How a nanobody meets a helical patch on a KTSC domain

The surface to study is a patch on a KTSC domain-containing protein from bacteria, built from two helical stretches and the loops beside them. The binder is a nanobody, a single antibody domain that reaches its target mainly through three loops, CDR1, CDR2 and CDR3. Structures and outcomes alike are computed here, and experiments could disagree with them.

Target sequence: MPVQQIRGSSAIERVAYNPLSRELSVWFSGRRRYIYSDVPAEIYQSLCEAGSAGRFVNSAVRGRFDCRADPPRRRYPD
Starting binder sequence: DVQLQESGGGLVQAGGSLRLSCAASGSISSLFLVGWWRQAPGKEREFVARIIINSGPGLADSVKGRFTISIDSAENTLALQMNRLKPEDTAVYYCFAYDHNSYWGQGTQVTVSS

Co-folded model of the target and the binder:
Amino acid sequence: MPVQQIRGSSAIERVAYNPLSRELSVWFSGRRRYIYSDVPAEIYQSLCEAGSAGRFVNSAVRGRFDCRADPPRRRYPD
Amino acid sequence: DVQLQESGGGLVQAGGSLRLSCAASGSISSLFLVGWWRQAPGKEREFVARIIINSGPGLADSVKGRFTISIDSAENTLALQMNRLKPEDTAVYYCFAYDHNSYWGQGTQVTVSS
């Protein structure tokens, strides 16, 4: 799947979107990847056109779509 | 469910202006994202402009400085003001909204002639 490099955001390095699974992957500068589920392609397209990817994700993605870290650096059971 | 109805499309000469409107069956300001996408013949549908709750408006680079997106709360409509239109802006323009589901209008044709 294509990976979009993000410029102008100190918090997000890159994003990728899988249109078949509707999963949005977001790589933050601290090496953590978050995968957001059930994200419409239109939300991804809006993110790619945002002036600040970090602000977009915080305002439009976080808390609105289920997400998981993958792979996590540490695992805690449950 | 949200129903969306576009209006304001038509034929206009290059350099001209049009204002598109989109009426929604529910309060537009209560939606998560509202915006405009367009599709020209033989091309994929592409982002034009959107407004997200708790975020400012965003526009595609190809239309920045020429197009303005706004919500008219009194009329409960989403508007797209299109200025300095070019033949390349010719497309069907679709109103889009998202809350938990995606909703599309039927589209309105914009044709820009030389």

Residues are numbered sequentially along each chain, not by an antibody scheme. On the target, E42, I43, Q45, S46 and E49 lie in one helical stretch, and R55, F56, S59 and A60 in another. P40, A50, R64 and F65 sit in loops. The patch thus mixes greasy spots, above all F56, with charged ones: acidic E42 and E49, basic R55 and R64. The starting binder has no reliable modelled placement on the target, so its contacts cannot be described. Each step below alters the best design so far, called the template.

Step 1 makes two changes: F to V at position 32 in CDR1, and Y to F at position 98 in CDR3. What the old residues touch is unknown. The calculation sees practically no difference, and the starting design remains the template. The new residues have no dependable placement either, so the contacts offer no explanation.

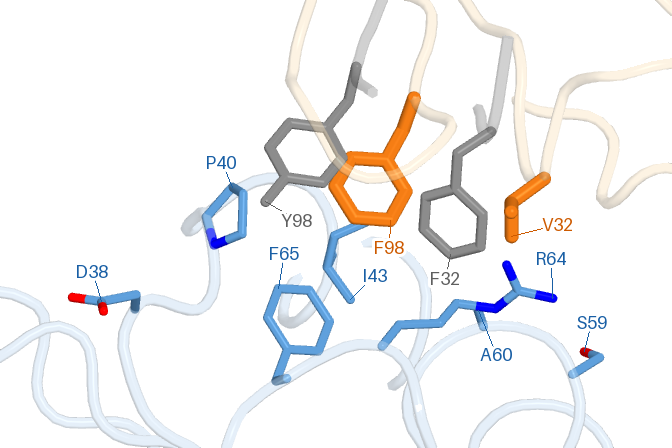
Close-up of F32V and Y98F, with the old side chains gray, the new ones orange and target residues D38, P40, I43, S59, A60, R64 and F65 blue. The close-ups each come from a single predicted structure, whose polar contacts are dashed; the description keeps to bonds found in a majority of the models.

Step 2 again takes F to V at position 32, now with R to Y at position 50 in CDR2. The old contacts are still unknown. This pair is a better predicted binder and becomes the template. A trustworthy placement appears: V32 rests against the target's A60 and R64, and Y50 against S46, A50 and F56. An aromatic ring probably suits F56 better than a charged arginine does, but the two changes came together, so neither earns the credit alone.

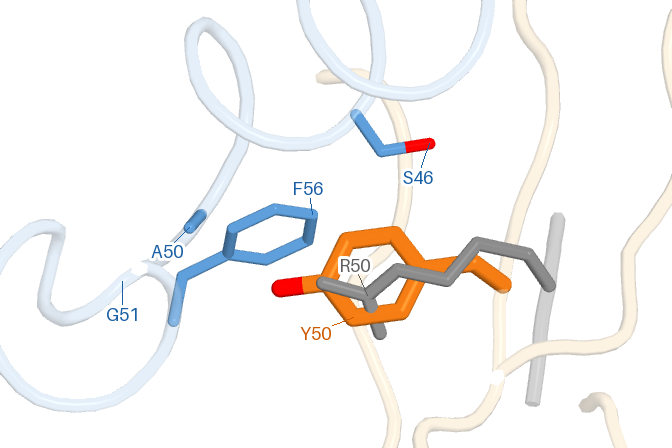
Close-up of R50Y, with target residues S46, A50, G51 and F56.

Step 3 changes Y to W at position 50 and L to W at position 59, also in CDR2. Y50 covers S46, A50 and F56, while L59 only grazes E49. The modelled interaction gets much weaker, and the template stays. The placement is no longer reliable, so no new contacts can be read. Two bulkier side chains may crowd this region, though the step cannot say which matters more.

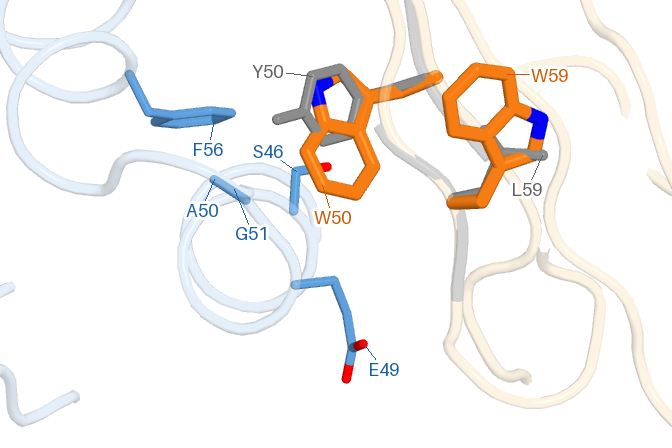
Close-up of Y50W and L59W, laid onto the earlier design's pose, with target residues S46, E49, A50, G51 and F56.

Step 4 changes L to P at position 33 in CDR1 and Y to R at position 50. L33 lies against F56, the same target ring that Y50 helps to cover. The pair ranks far lower, so the template is kept. Its placement is uncertain. Both changes take away side chains that meet F56, which is a plausible reason for the loss, but their shares cannot be separated.

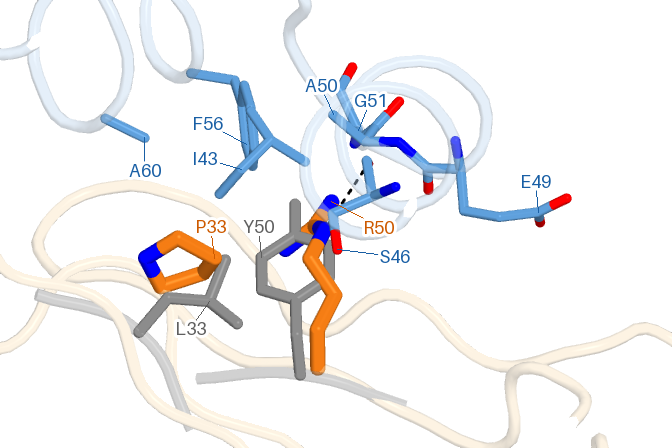
Close-up of L33P and Y50R, with target residues I43, S46, E49, A50, G51, F56 and A60.

Step 5 changes V to A at position 32 and L to Q at position 59. V32 touches A60 and R64; L59 has its light contact with E49. This version is strongly disfavored by the calculation, and the template does not move. No clear placement remains. Alanine offers less greasy surface than valine, and glutamine swaps a greasy side chain for a polar one, so either change could contribute.

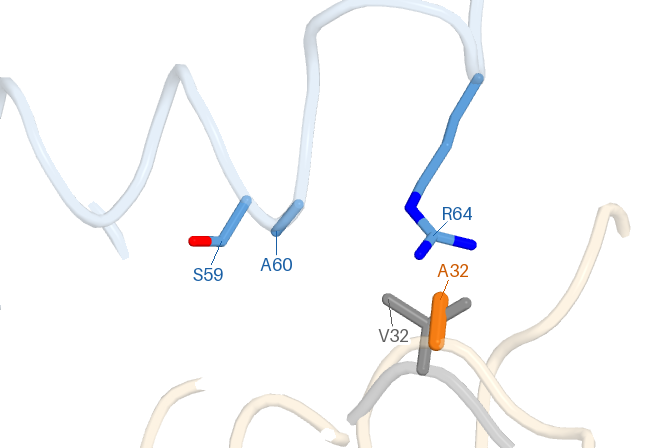
Close-up of V32A, with target residues S59, A60 and R64.

Step 6 changes Y to F at position 50 and L to A at position 59. The first removes only a hydroxyl group from the residue that meets S46, A50 and F56; the second trims the side chain near E49. The result is expected to be a much weaker binder, and the template carries on unchanged. The contacts are lost from view. The hydroxyl may matter, since phenylalanine keeps the ring, but the shortened residue 59 is an equally open suspect.

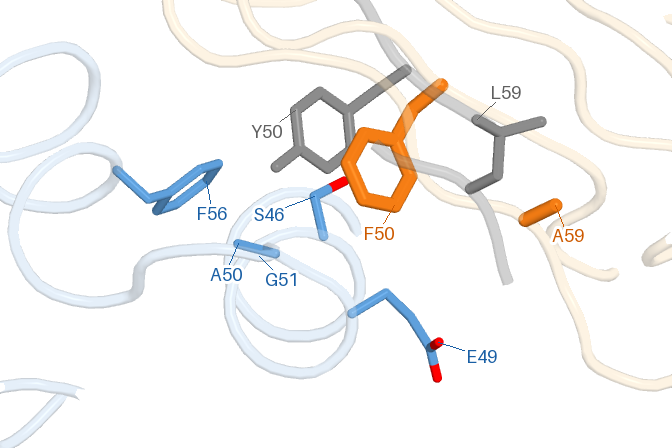
Close-up of Y50F and L59A, with target residues S46, E49, A50, G51 and F56.

Step 7 makes a single change, Y to F at position 98. Y98 sits in CDR3 against the target's P40, I43 and F65. The new version ranks higher and becomes the template. F98 keeps the same three neighbors. Since these are largely greasy, a ring without a polar hydroxyl probably fits among them more comfortably.

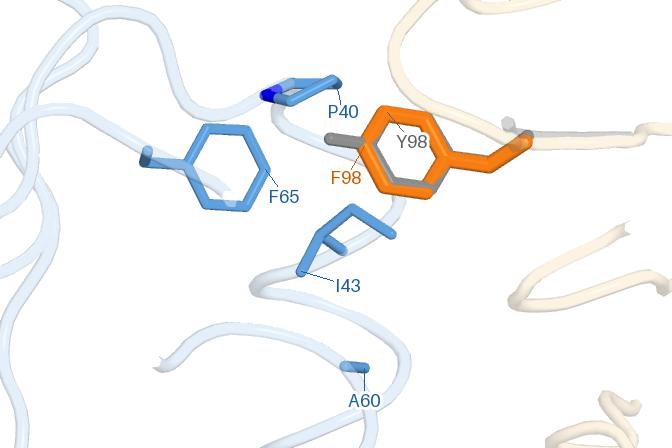
Close-up of Y98F, with target residues P40, I43, A60 and F65.

Step 8 changes S to Y at position 102, near the end of CDR3. The small serine makes only slight contact with P40. The modelled interaction gets far weaker, and the template holds. With the placement now in doubt, the new contacts are unknown. A likely reason is size: a large ring may not fit where a small side chain sat.

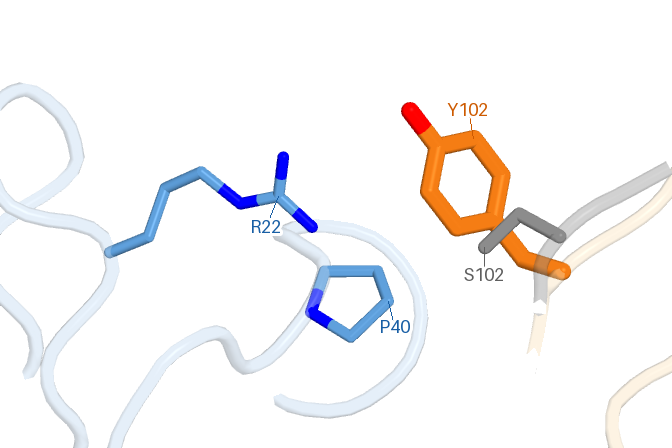
Close-up of S102Y, with target residues R22 and P40.

Step 9 changes F to L at position 96 and F to Y at position 98, both in CDR3. F96 lies against E42, and F98 against P40, I43 and F65. The pair is a poorer predicted binder, so the template is retained. Yet the old contacts all persist, and there are additions: the Y98 side chain hydrogen-bonds to the backbone of A60, and the binder's S102 hydrogen-bonds to E42. Extra hydrogen bonds evidently do not guarantee a better ranking. The return of tyrosine at 98 reverses step 7, which may explain part of the loss; the effect of L96 is not isolated.

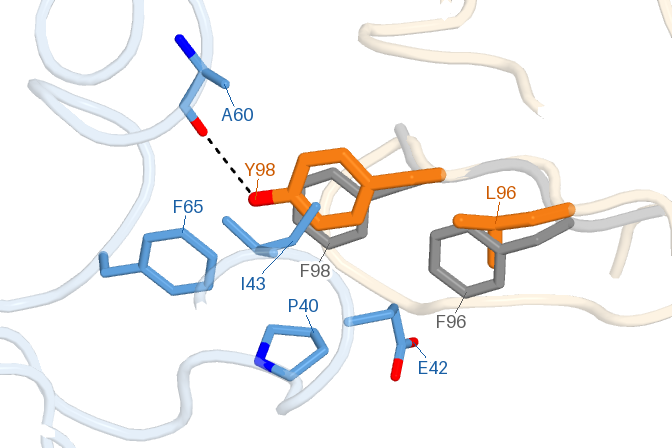
Close-up of F96L and F98Y, with target residues P40, E42, I43, A60 and F65.

Step 10 changes Y to Q at position 50 and S to R at position 55, both in CDR2. Y50 has its contacts with S46, A50 and F56, while the binder's S55 lightly touches the target's R55. The calculation disfavors this pair heavily, and the template survives. No placement can be trusted. Glutamine lacks an aromatic ring, and a binder arginine near a target arginine invites repulsion, so both changes are plausible contributors.

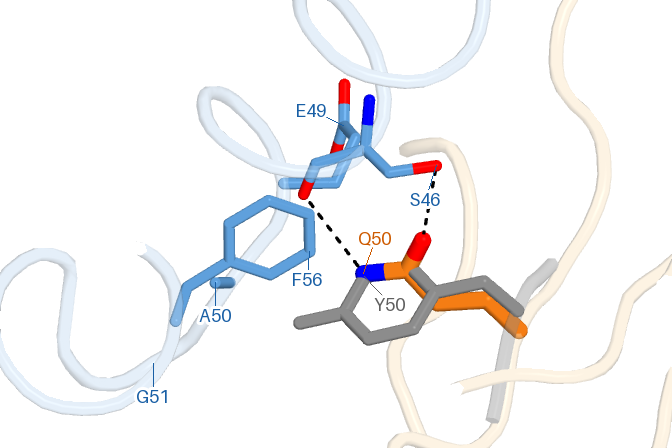
Close-up of Y50Q, with target residues S46, E49, A50, G51 and F56.

Step 11 changes L to G at position 33 alone. L33 rests on F56. The variant is expected to be a far weaker binder, leaving the template in place. Its pose is unclear. Glycine has no side chain to offer F56, and the missing greasy contact is the simplest explanation.

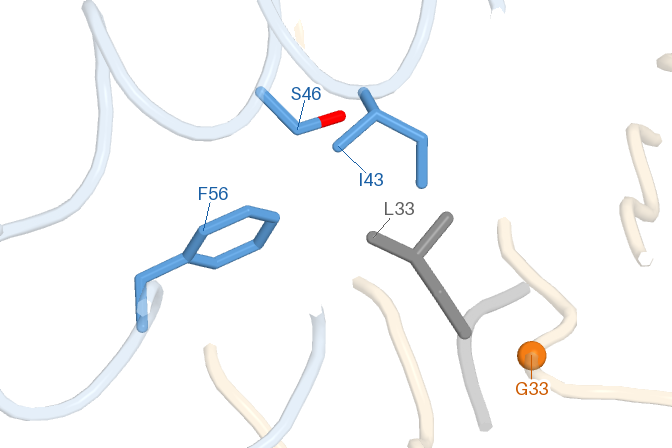
Close-up of L33G, with target residues I43, S46 and F56.

Step 12 changes I to W at position 52 in CDR2. I52 lies against F56 and S59. The variant ranks far lower, and the template is unaltered. The model gives no firm placement for W52. Tryptophan is also greasy, so its much greater bulk is the more likely problem.

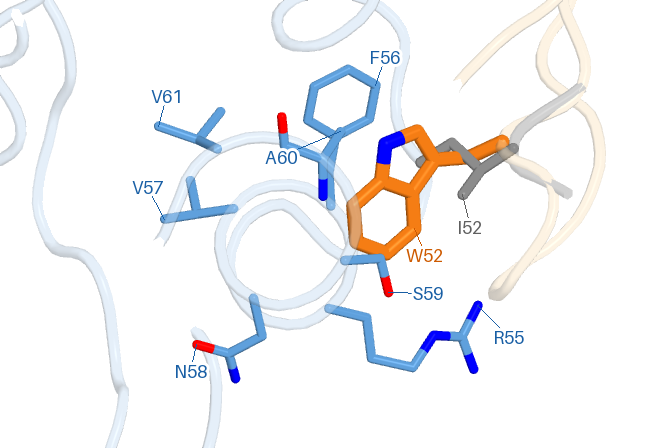
Close-up of I52W, laid onto the earlier design's pose, with target residues R55, F56, V57, N58, S59, A60 and V61.

Step 13 changes I to L at position 52. The old residue has the same neighbors, F56 and S59. The modelled interaction gets much stronger, and this version becomes the template. L52 touches the same two residues. Leucine matches isoleucine in size and greasiness but differs in shape, which may let it fit better; the contact list itself does not explain so large a gain.

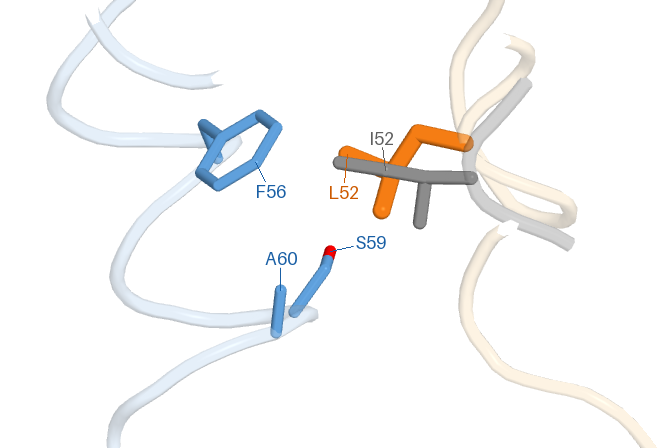
Close-up of I52L, with target residues F56, S59 and A60.

Step 14 changes N to R at position 101 in CDR3. N101 has no lasting contact with the target. The ranking hardly shifts, and the template is kept. R101 makes no lasting contact either, which fits the flat result: added charge here finds no partner.

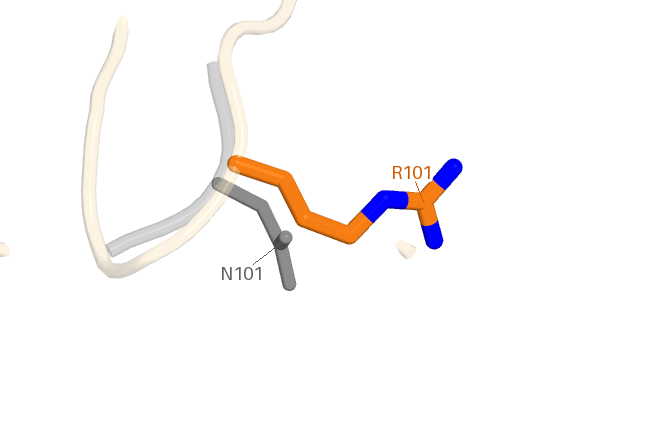
Close-up of N101R, with no target residue close enough to be drawn.

Step 15 changes S to V at position 55 and F to Y at position 96. S55 now has no lasting target contact, while F96 lies against E42. This pair is favored by the calculation and becomes the template. V55 brushes the target's R55 and S59, and Y96 stays against E42. Tyrosine keeps the ring while adding a polar group near an acidic residue, which may help, but the gain belongs to the pair.

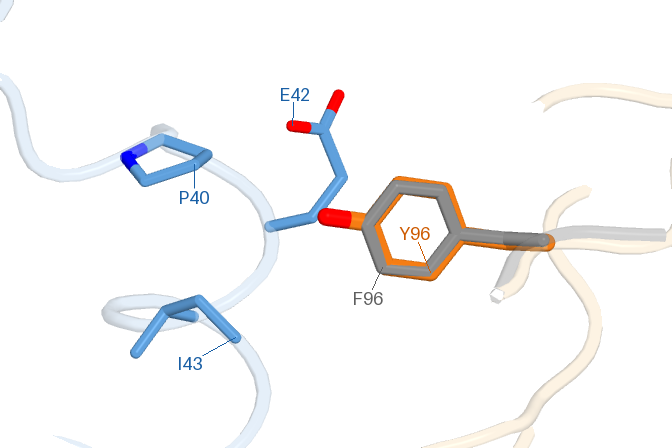
Close-up of F96Y, with target residues P40, E42 and I43.

Step 16 changes V to Y at position 32. V32 touches A60 and R64. The variant is a poorer predicted binder, and the template remains. Y32 hydrogen-bonds to R64 and lies against it, and the binder's H100 now meets R64 too, but the contact with A60 is gone. A compact greasy residue probably suits small A60 better than a large ring.

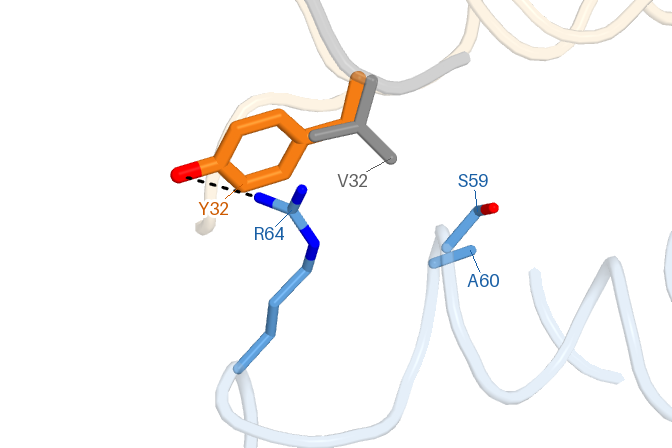
Close-up of V32Y, with target residues S59, A60 and R64.

Step 17 changes Y to K at position 96. Y96 lies against E42. The modelled interaction gets much weaker, so the template stands. The placement becomes unreliable, although lysine's positive charge might seem a natural match for acidic E42. The aromatic surface lost with tyrosine probably counts for more here than the charge gained.

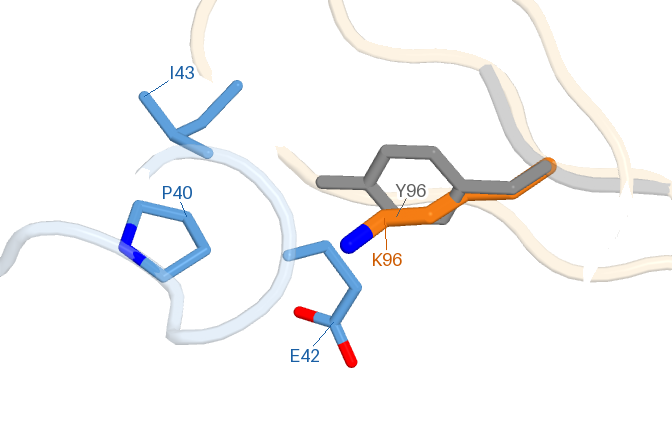
Close-up of Y96K, laid onto the earlier design's pose, with target residues P40, E42 and I43.

The best design overall is therefore the one from step 15, which ranks far above the start and has a confidently modelled interface.

Final binder sequence: DVQLQESGGGLVQAGGSLRLSCAASGSISSLVLVGWWRQAPGKEREFVAYILINVGPGLADSVKGRFTISIDSAENTLALQMNRLKPEDTAVYYCYAFDHNSYWGQGTQVTVSS

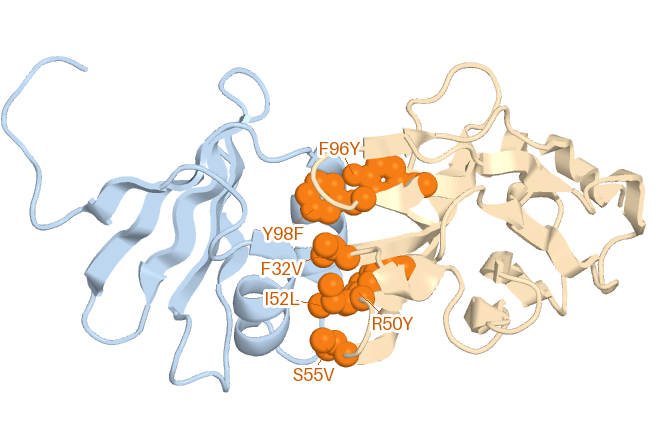
The whole final complex, with the target pale blue, the binder pale orange and the side chains that differ from the start as orange spheres.

What does this target want from a binder? The predictions favor a greasy, well-shaped cover for F56, shared by L33, Y50 and L52. Position 33 needs a real greasy side chain, not glycine. Position 52 prefers leucine to isoleucine and does not accept tryptophan. At 50, tyrosine is the best residue seen; W, R, F and Q all accompany large losses, but always beside a second change. Position 59 carries similar doubt: keep its leucine, since every replacement came in a losing pair.

At 32, compact valine suits A60 and R64 better than tyrosine, and alanine is doubtful. At 98, phenylalanine fits the pocket of P40, I43 and F65. At 96, keep an aromatic ring against E42, and avoid lysine. Position 102 should stay small. Framework residues help as well: W37 touches E42 and hydrogen-bonds to Q45, W104 also meets E42, and F47 meets E49. The binder's D61 sits near E49 with the same charge, a possible weak point that no step tests. The broad lesson is that, in these predictions, fit and greasy contact at the right positions outweigh added charge or an extra hydrogen bond.